Student: The site on this anti-sigma factor antagonist from Desulfatirhabdium butyrativorans mixes greasy helical side chains with serines and positive charges. How can a minibinder cover the nonpolar parts while satisfying the polar groups?

The target sequence is: MDILTETAAERTIGRLKGRMDTLTTKTFDQWFANQMEQSRTRLILDMSELVYISSSGLRSLLAAAKQIKAAGGTLVLCGLTGVVRQVFQLSGFFTIFQVVDDLDKALQATG

The starting binder, 73 residues long, is: SRAEKREVIRRFGEFSFRLADAIMEAGGNLSEERRRELQAEIERQEAELAKLAGRPVTFRDLLKEFGKYVLNN

Co-folded model of the target and the binder:
Amino acid sequence: MDILTETAAERTIGRLKGRMDTLTTKTFDQWFANQMEQSRTRLILDMSELVYISSSGLRSLLAAAKQIKAAGGTLVLCGLTGVVRQVFQLSGFFTIFQVVDDLDKALQATG
Amino acid sequence: SRAEKREVIRRFGEFSFRLADAIMEAGGNLSEERRRELQAEIERQEAELAKLAGRPVTFRDLLKEFGKYVLNN
């Protein structure tokens, strides 16, 4: 799992690539902890290149959302596609997270 | 009671996580039959949780409550 970090006008964008499963979710957890250490609490996760997410990955996203809320920040997900999108749709996680279509929409939602 | 409501909400969240894994494992080969099977399982879980809760509930309503519980605690 790879995460490319970008900053745009007080927002931090994490571009998730590959798989978010039991073995690789630690990469996201470490990346997120690093953002929180830098007080980067307005986050956008671009998931357009994420091809796999397990329940471990979903739990880590929830933990991140909780920490962002406690810090008074925002967390927006975007770019869900393929089977990952089906997971969110069929398991109901669209009702928990703020999800928009793509990065442009996420920048508007956080801007 | 609040404790019973929290347990229903917690159990619902746990089922949703298991459902996510099942959908992901079926990925790439999700047939119409498999999609119907997953939907039927959702309906069975809604019925089971409704019995535990003592009232009609939907998966999405309880998942919203689960999200609020997790995000606020």

Tutor: All the structures and binding effects we discuss are predictions, with no measurement behind them. At the start, the binder's first helix lays F17, I23 and M24 against nonpolar target residues, while its E14 forms a salt bridge with target R59 and its D21 hydrogen-bonds to target S55. The third helix reaches target residues including S91, T95 and K66.

Student: With that as the baseline, what does I42V do?

Tutor: The modelled interaction is essentially unchanged, so the baseline stays. Position 42 lies in the binder's second helix, where neither side chain keeps contact with the target. Binder L63 and K64 lose their contacts with target I96 and T95, at no evident cost.

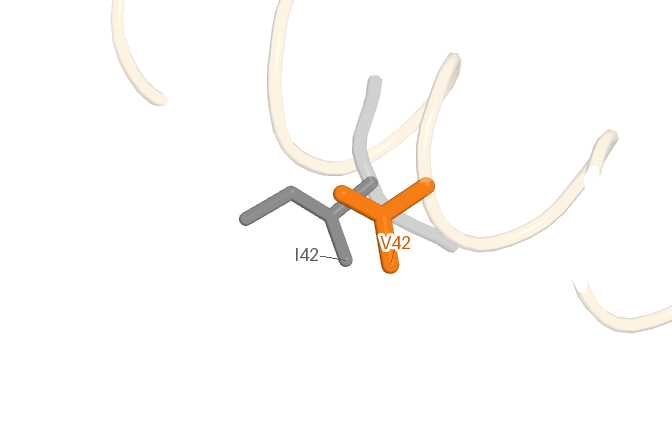
I42V is shown with the old side chain gray and the new one orange; target residues, blue in close-ups, are too distant to appear. These views use one predicted model apiece and draw its polar contacts as dashes; the description keeps to bonds found in a majority of the models.

Student: What about V70A, in the third helix?

Tutor: The predicted effect is neutral, and valine stays. It only grazes target L62 and K66, whereas alanine settles against L62. Binder K64 also leaves target T95, and the exchange brings no net gain.

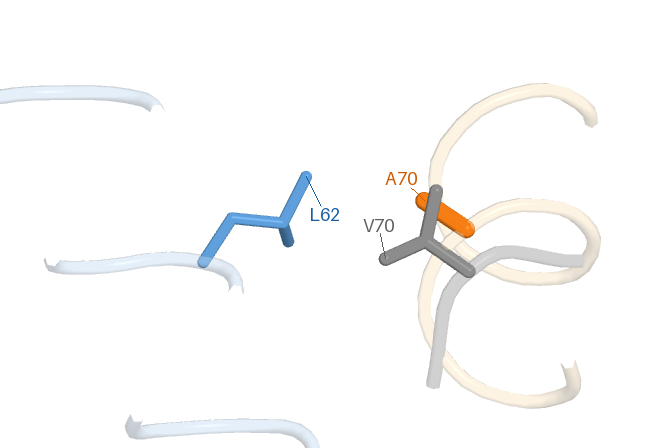
V70A is shown beside target L62.

Student: And L63A, in the same helix?

Tutor: The modelled interface improves, making this design the baseline. Leucine rests on target G92 and I96, while alanine keeps only G92, and binder K64 loses its packing against target T95. Lost contacts don't explain a gain, though a smaller side chain may let the helix sit more comfortably.

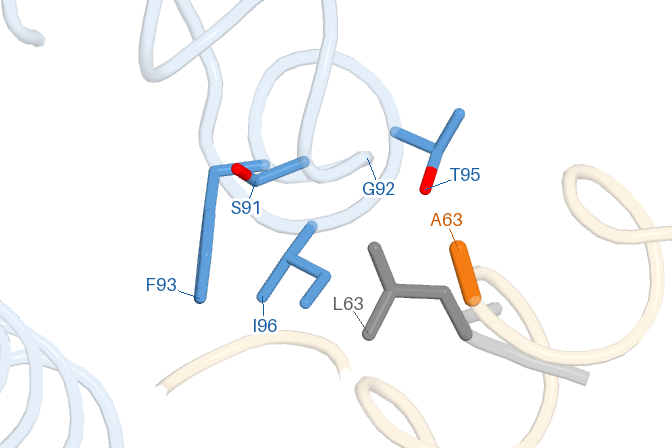
L63A is shown with target S91, G92, F93, T95 and I96.

Student: How does A20T fare on that background?

Tutor: It is level by the score and isn't kept. In the first helix, alanine's backbone hydrogen-bonds to target S91. Threonine also bonds to S91 and adds packing against target S54, L58 and V87. Binder L19 and K64 gain contacts too, but F17 loses target L58. Touching more of the target need not help.

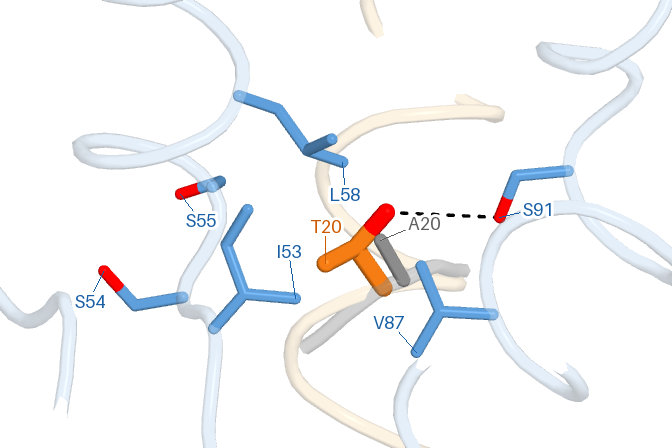
A20T is shown among target I53, S54, S55, L58, V87 and S91.

Student: What happens with G27K?

Tutor: The calculation has no real preference, so glycine remains. This binder loop position only brushes target V83 with either residue, and lysine's charge finds no steady partner.

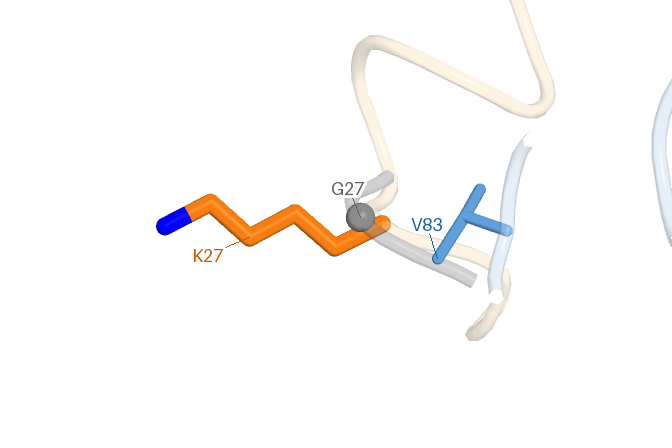
G27K is shown near target V83.

Student: And replacing a charge with a ring, in K64F?

Tutor: The modelled interaction holds about steady, and the mutation is dropped. In this baseline, the third-helix lysine hardly reaches target T95. Phenylalanine makes a hydrogen bond to T95 through its backbone, but the ring gains no packing.

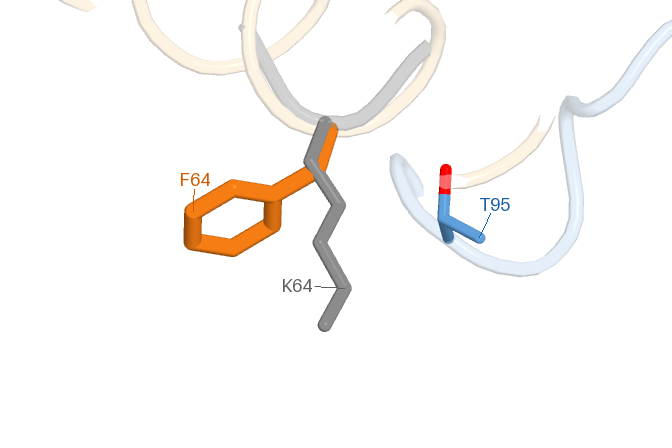
K64F is shown next to target T95.

Student: What about F17Y together with D21S?

Tutor: The predicted effect is negative, so the baseline stands. In the first helix, tyrosine touches the same target residues as phenylalanine: S55, L58, R59, L62 and F93. Binder D21 sits against target S55 and hydrogen-bonds to both its backbone and side chain, whereas serine scarcely reaches it. That suggests D21S is the costly mutation, although this design alone can't separate them.

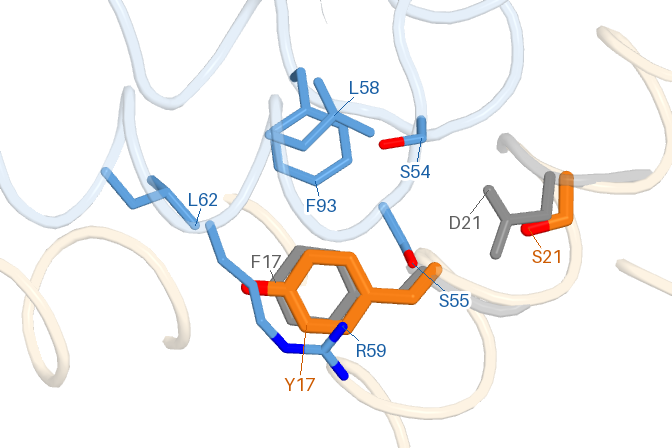
F17Y and D21S are shown with target S54, S55, L58, R59, L62 and F93.

Student: What does F17Y do alone?

Tutor: It is favored by the calculation and joins L63A in the baseline. The ring keeps the same neighbors, so the contacts don't reveal why adding a hydroxyl helps. The result does point to D21S as the liability in the pair, probably because serine is too short to replace aspartate's hydrogen bonds.

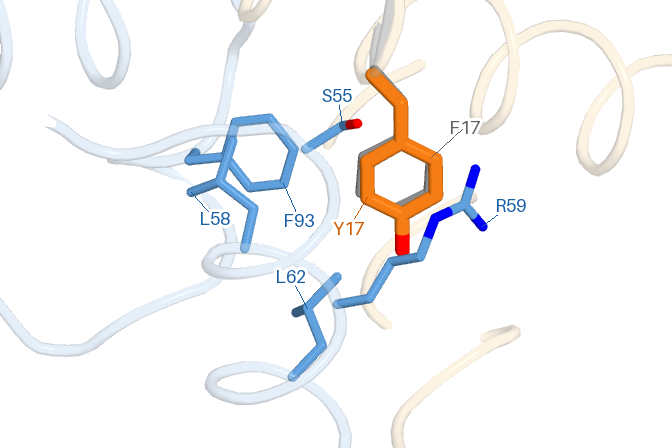
F17Y is shown against target S55, L58, R59, L62 and F93.

Student: How about M24F, farther along that helix?

Tutor: The modelled interface deteriorates sharply, and methionine stays. It lies against target Y52, V83 and V87. Phenylalanine keeps Y52 but trades the valines for I53, S54 and the target's own D21. Binder A20 also loses its bond to target S91, and F59 its contact with target L90. The rigid ring seemingly can't fit where flexible methionine does.

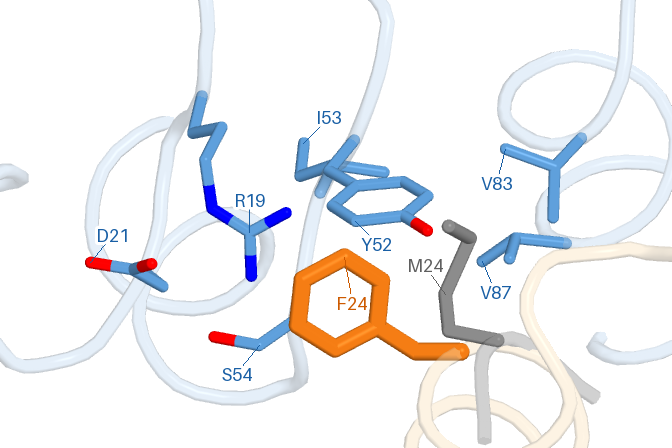
M24F is shown with target R19, D21, Y52, I53, S54, V83 and V87.

Student: What does G27A do in the loop?

Tutor: That design is inferior by the score and is set aside. Alanine, like glycine, just skims target V83, while binder F59 comes away from target L90. Glycine can ease a tight turn, but lysine is tolerated here on the earlier baseline, so the cause remains unclear.

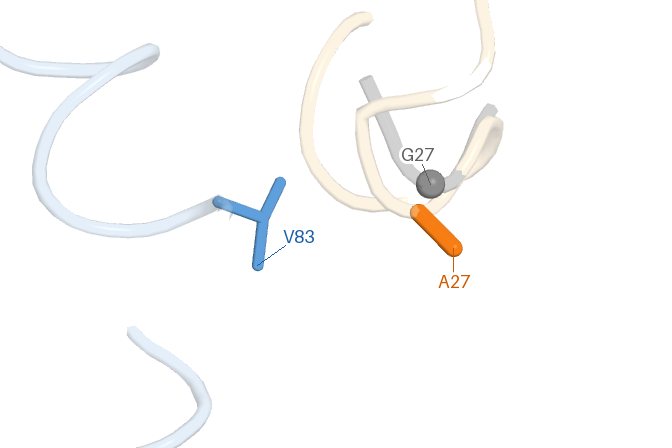
G27A is shown beside target V83.

Student: And A20L?

Tutor: The modelled interaction gets much weaker, so alanine is retained. Leucine presses against target S54, S55, L58, V87 and F93, but alanine's backbone bond to S91 disappears. So do binder E14's salt bridge with R59, S16's bond to S91 and Y17's contact with F93. Since threonine is tolerated, the likely problem is size, with leucine displacing its neighbors.

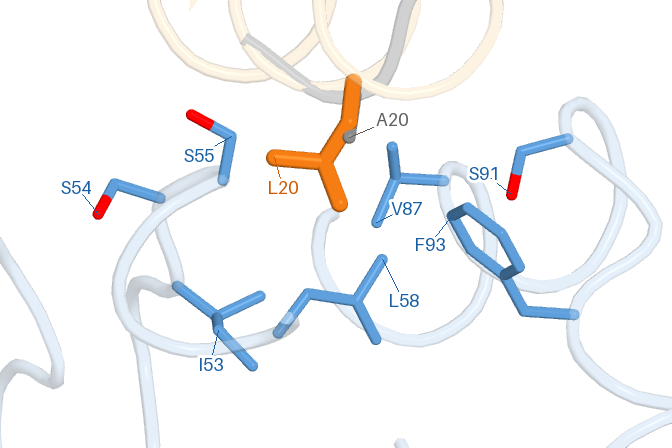
A20L is shown among target I53, S54, S55, L58, V87, S91 and F93.

Student: What comes of S16P?

Tutor: It is strongly disfavored by the calculation and isn't carried forward. Serine touches target F93 and hydrogen-bonds to the backbone of target S91; proline keeps only the F93 contact. Binder Y17 and F59 also lose target L62 and L90, respectively. Proline has no backbone amide hydrogen to donate, so it plausibly distorts the first helix.

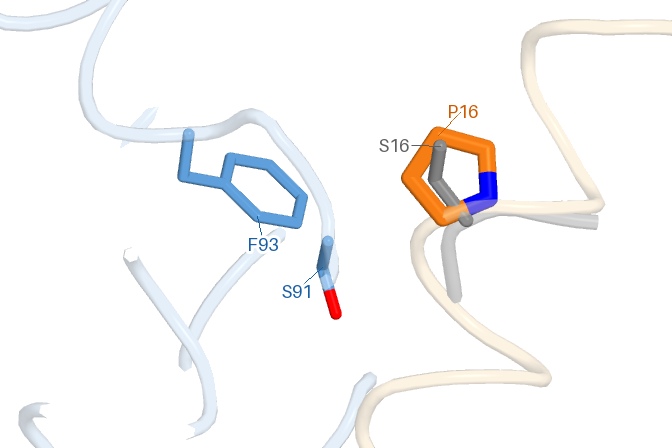
S16P is shown with target S91 and F93.

Student: How does F59Q compare?

Tutor: The modelled interface fares about the same, leaving the baseline as it is. This third-helix phenylalanine covers target L90, S91 and G92. Glutamine instead hydrogen-bonds to the backbone of L90, while binder A20 loses its bond to S91. The new polar contact may offset those losses.

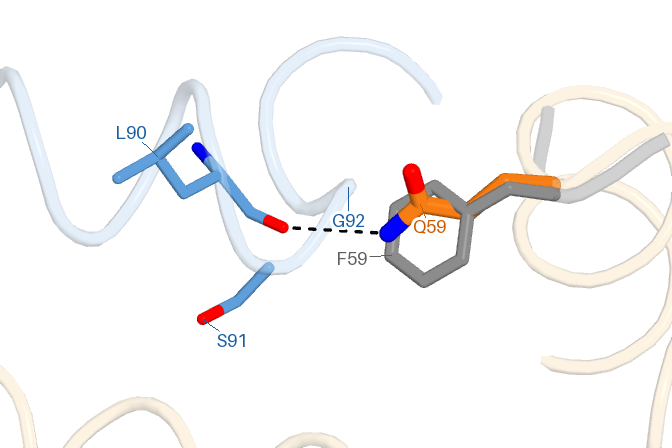
F59Q is shown alongside target L90, S91 and G92.

Student: What about D21H in the binder?

Tutor: The predicted effect is large and negative, so aspartate stays. Histidine gives up the hydrogen bonds to target S55 and finds no lasting partner. Binder I23 and G28 pick up target Q86, but E14, S16 and Y17 lose their contacts with target R59, F93 and L62, respectively. Together with D21S, this suggests that aspartate's carboxylate holds the helix in position at S55.

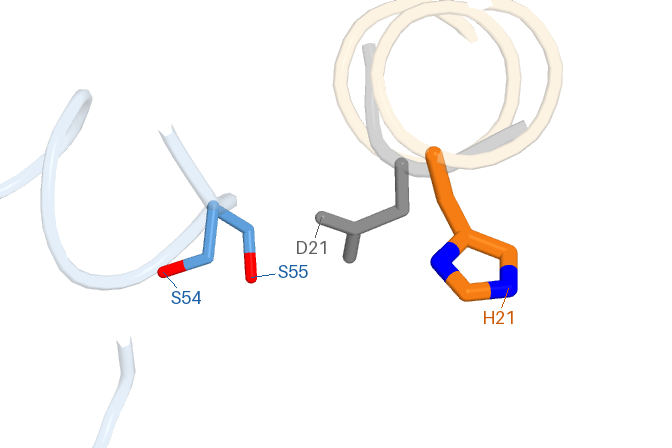
D21H is shown near target S54 and S55.

Student: And S16L combined with L71Q?

Tutor: The modelled interaction gets stronger, and both mutations enter the baseline. Binder L16 gives up serine's hydrogen bond and rests against target S91 and F93. In the third helix, position 71 moves from target A65 and K66 to K66 and K69. The gain comes despite binder A20, F59 and F66 losing contacts with target S91, L90 and I96, respectively.

Leucine suits both a helix and an aromatic neighbor, and polar glutamine suits lysines, but neither mutation can be credited alone. The result also suggests that proline's penalty at position 16 involves more than the missing hydrogen bond.

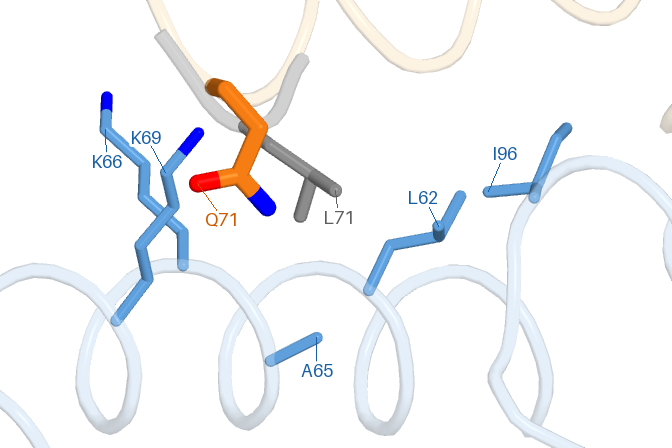
L71Q is shown with target L62, A65, K66, K69 and I96.

Student: What does the reversal Y17F do now?

Tutor: The predicted effect is negligible, so tyrosine remains. Either ring lies against target S55, L58, R59, L62 and F93. The hydroxyl's earlier advantage isn't apparent here, so it may depend on the surrounding sequence.

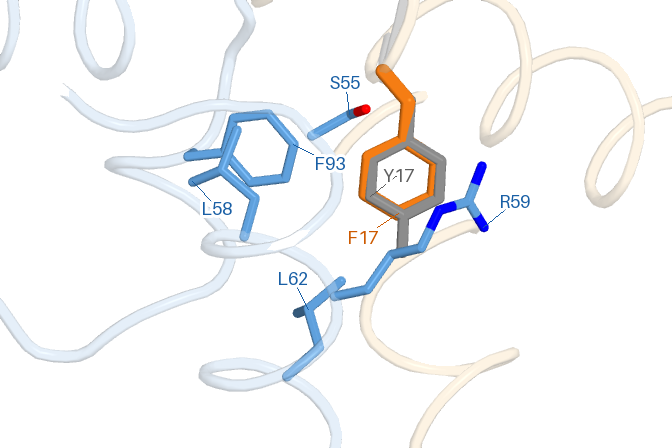
Y17F is shown against target S55, L58, R59, L62 and F93.

Student: Which design is best overall?

Tutor: The one carrying S16L, F17Y, L63A and L71Q is far superior to the start by the score, and its interface is predicted with confidence.

Its sequence is: SRAEKREVIRRFGEFLYRLADAIMEAGGNLSEERRRELQAEIERQEAELAKLAGRPVTFRDLAKEFGKYVQNN

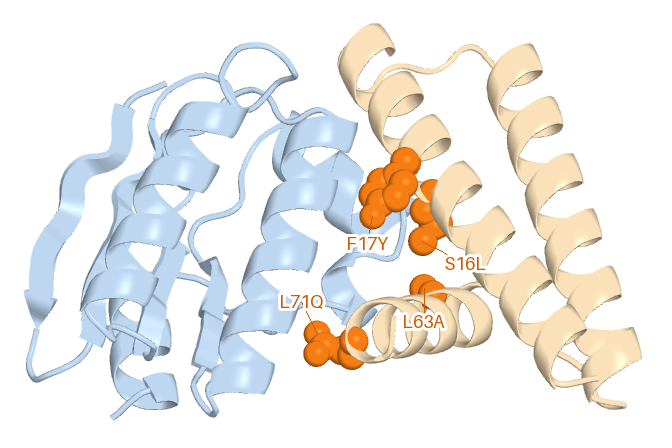
The final complex is shown with the target pale blue, the binder pale orange and the side chains that differ from the start as orange spheres.

Student: So what does this target want from a binder?

Tutor: The predictions favor a first helix that combines fitted nonpolar side chains with polar anchors. That means an aromatic ring at binder position 17 against target L58, L62 and F93, aspartate at 21 for target S55, and flexible methionine at 24 beside target Y52, V83 and V87. Position 20 does best with something small, such as alanine or threonine. Binder E14 pairs with target R59, and L19 and I23 add packing, though no mutation tests them.

On the third helix, the calculation prefers alanine to leucine at 63 and accepts phenylalanine or glutamine at 59. It also favors glutamine at 71 together with leucine at 16. The choices it argues against are proline at 16, bulky leucine at 20, serine or histidine at 21, phenylalanine at 24 and alanine at 27.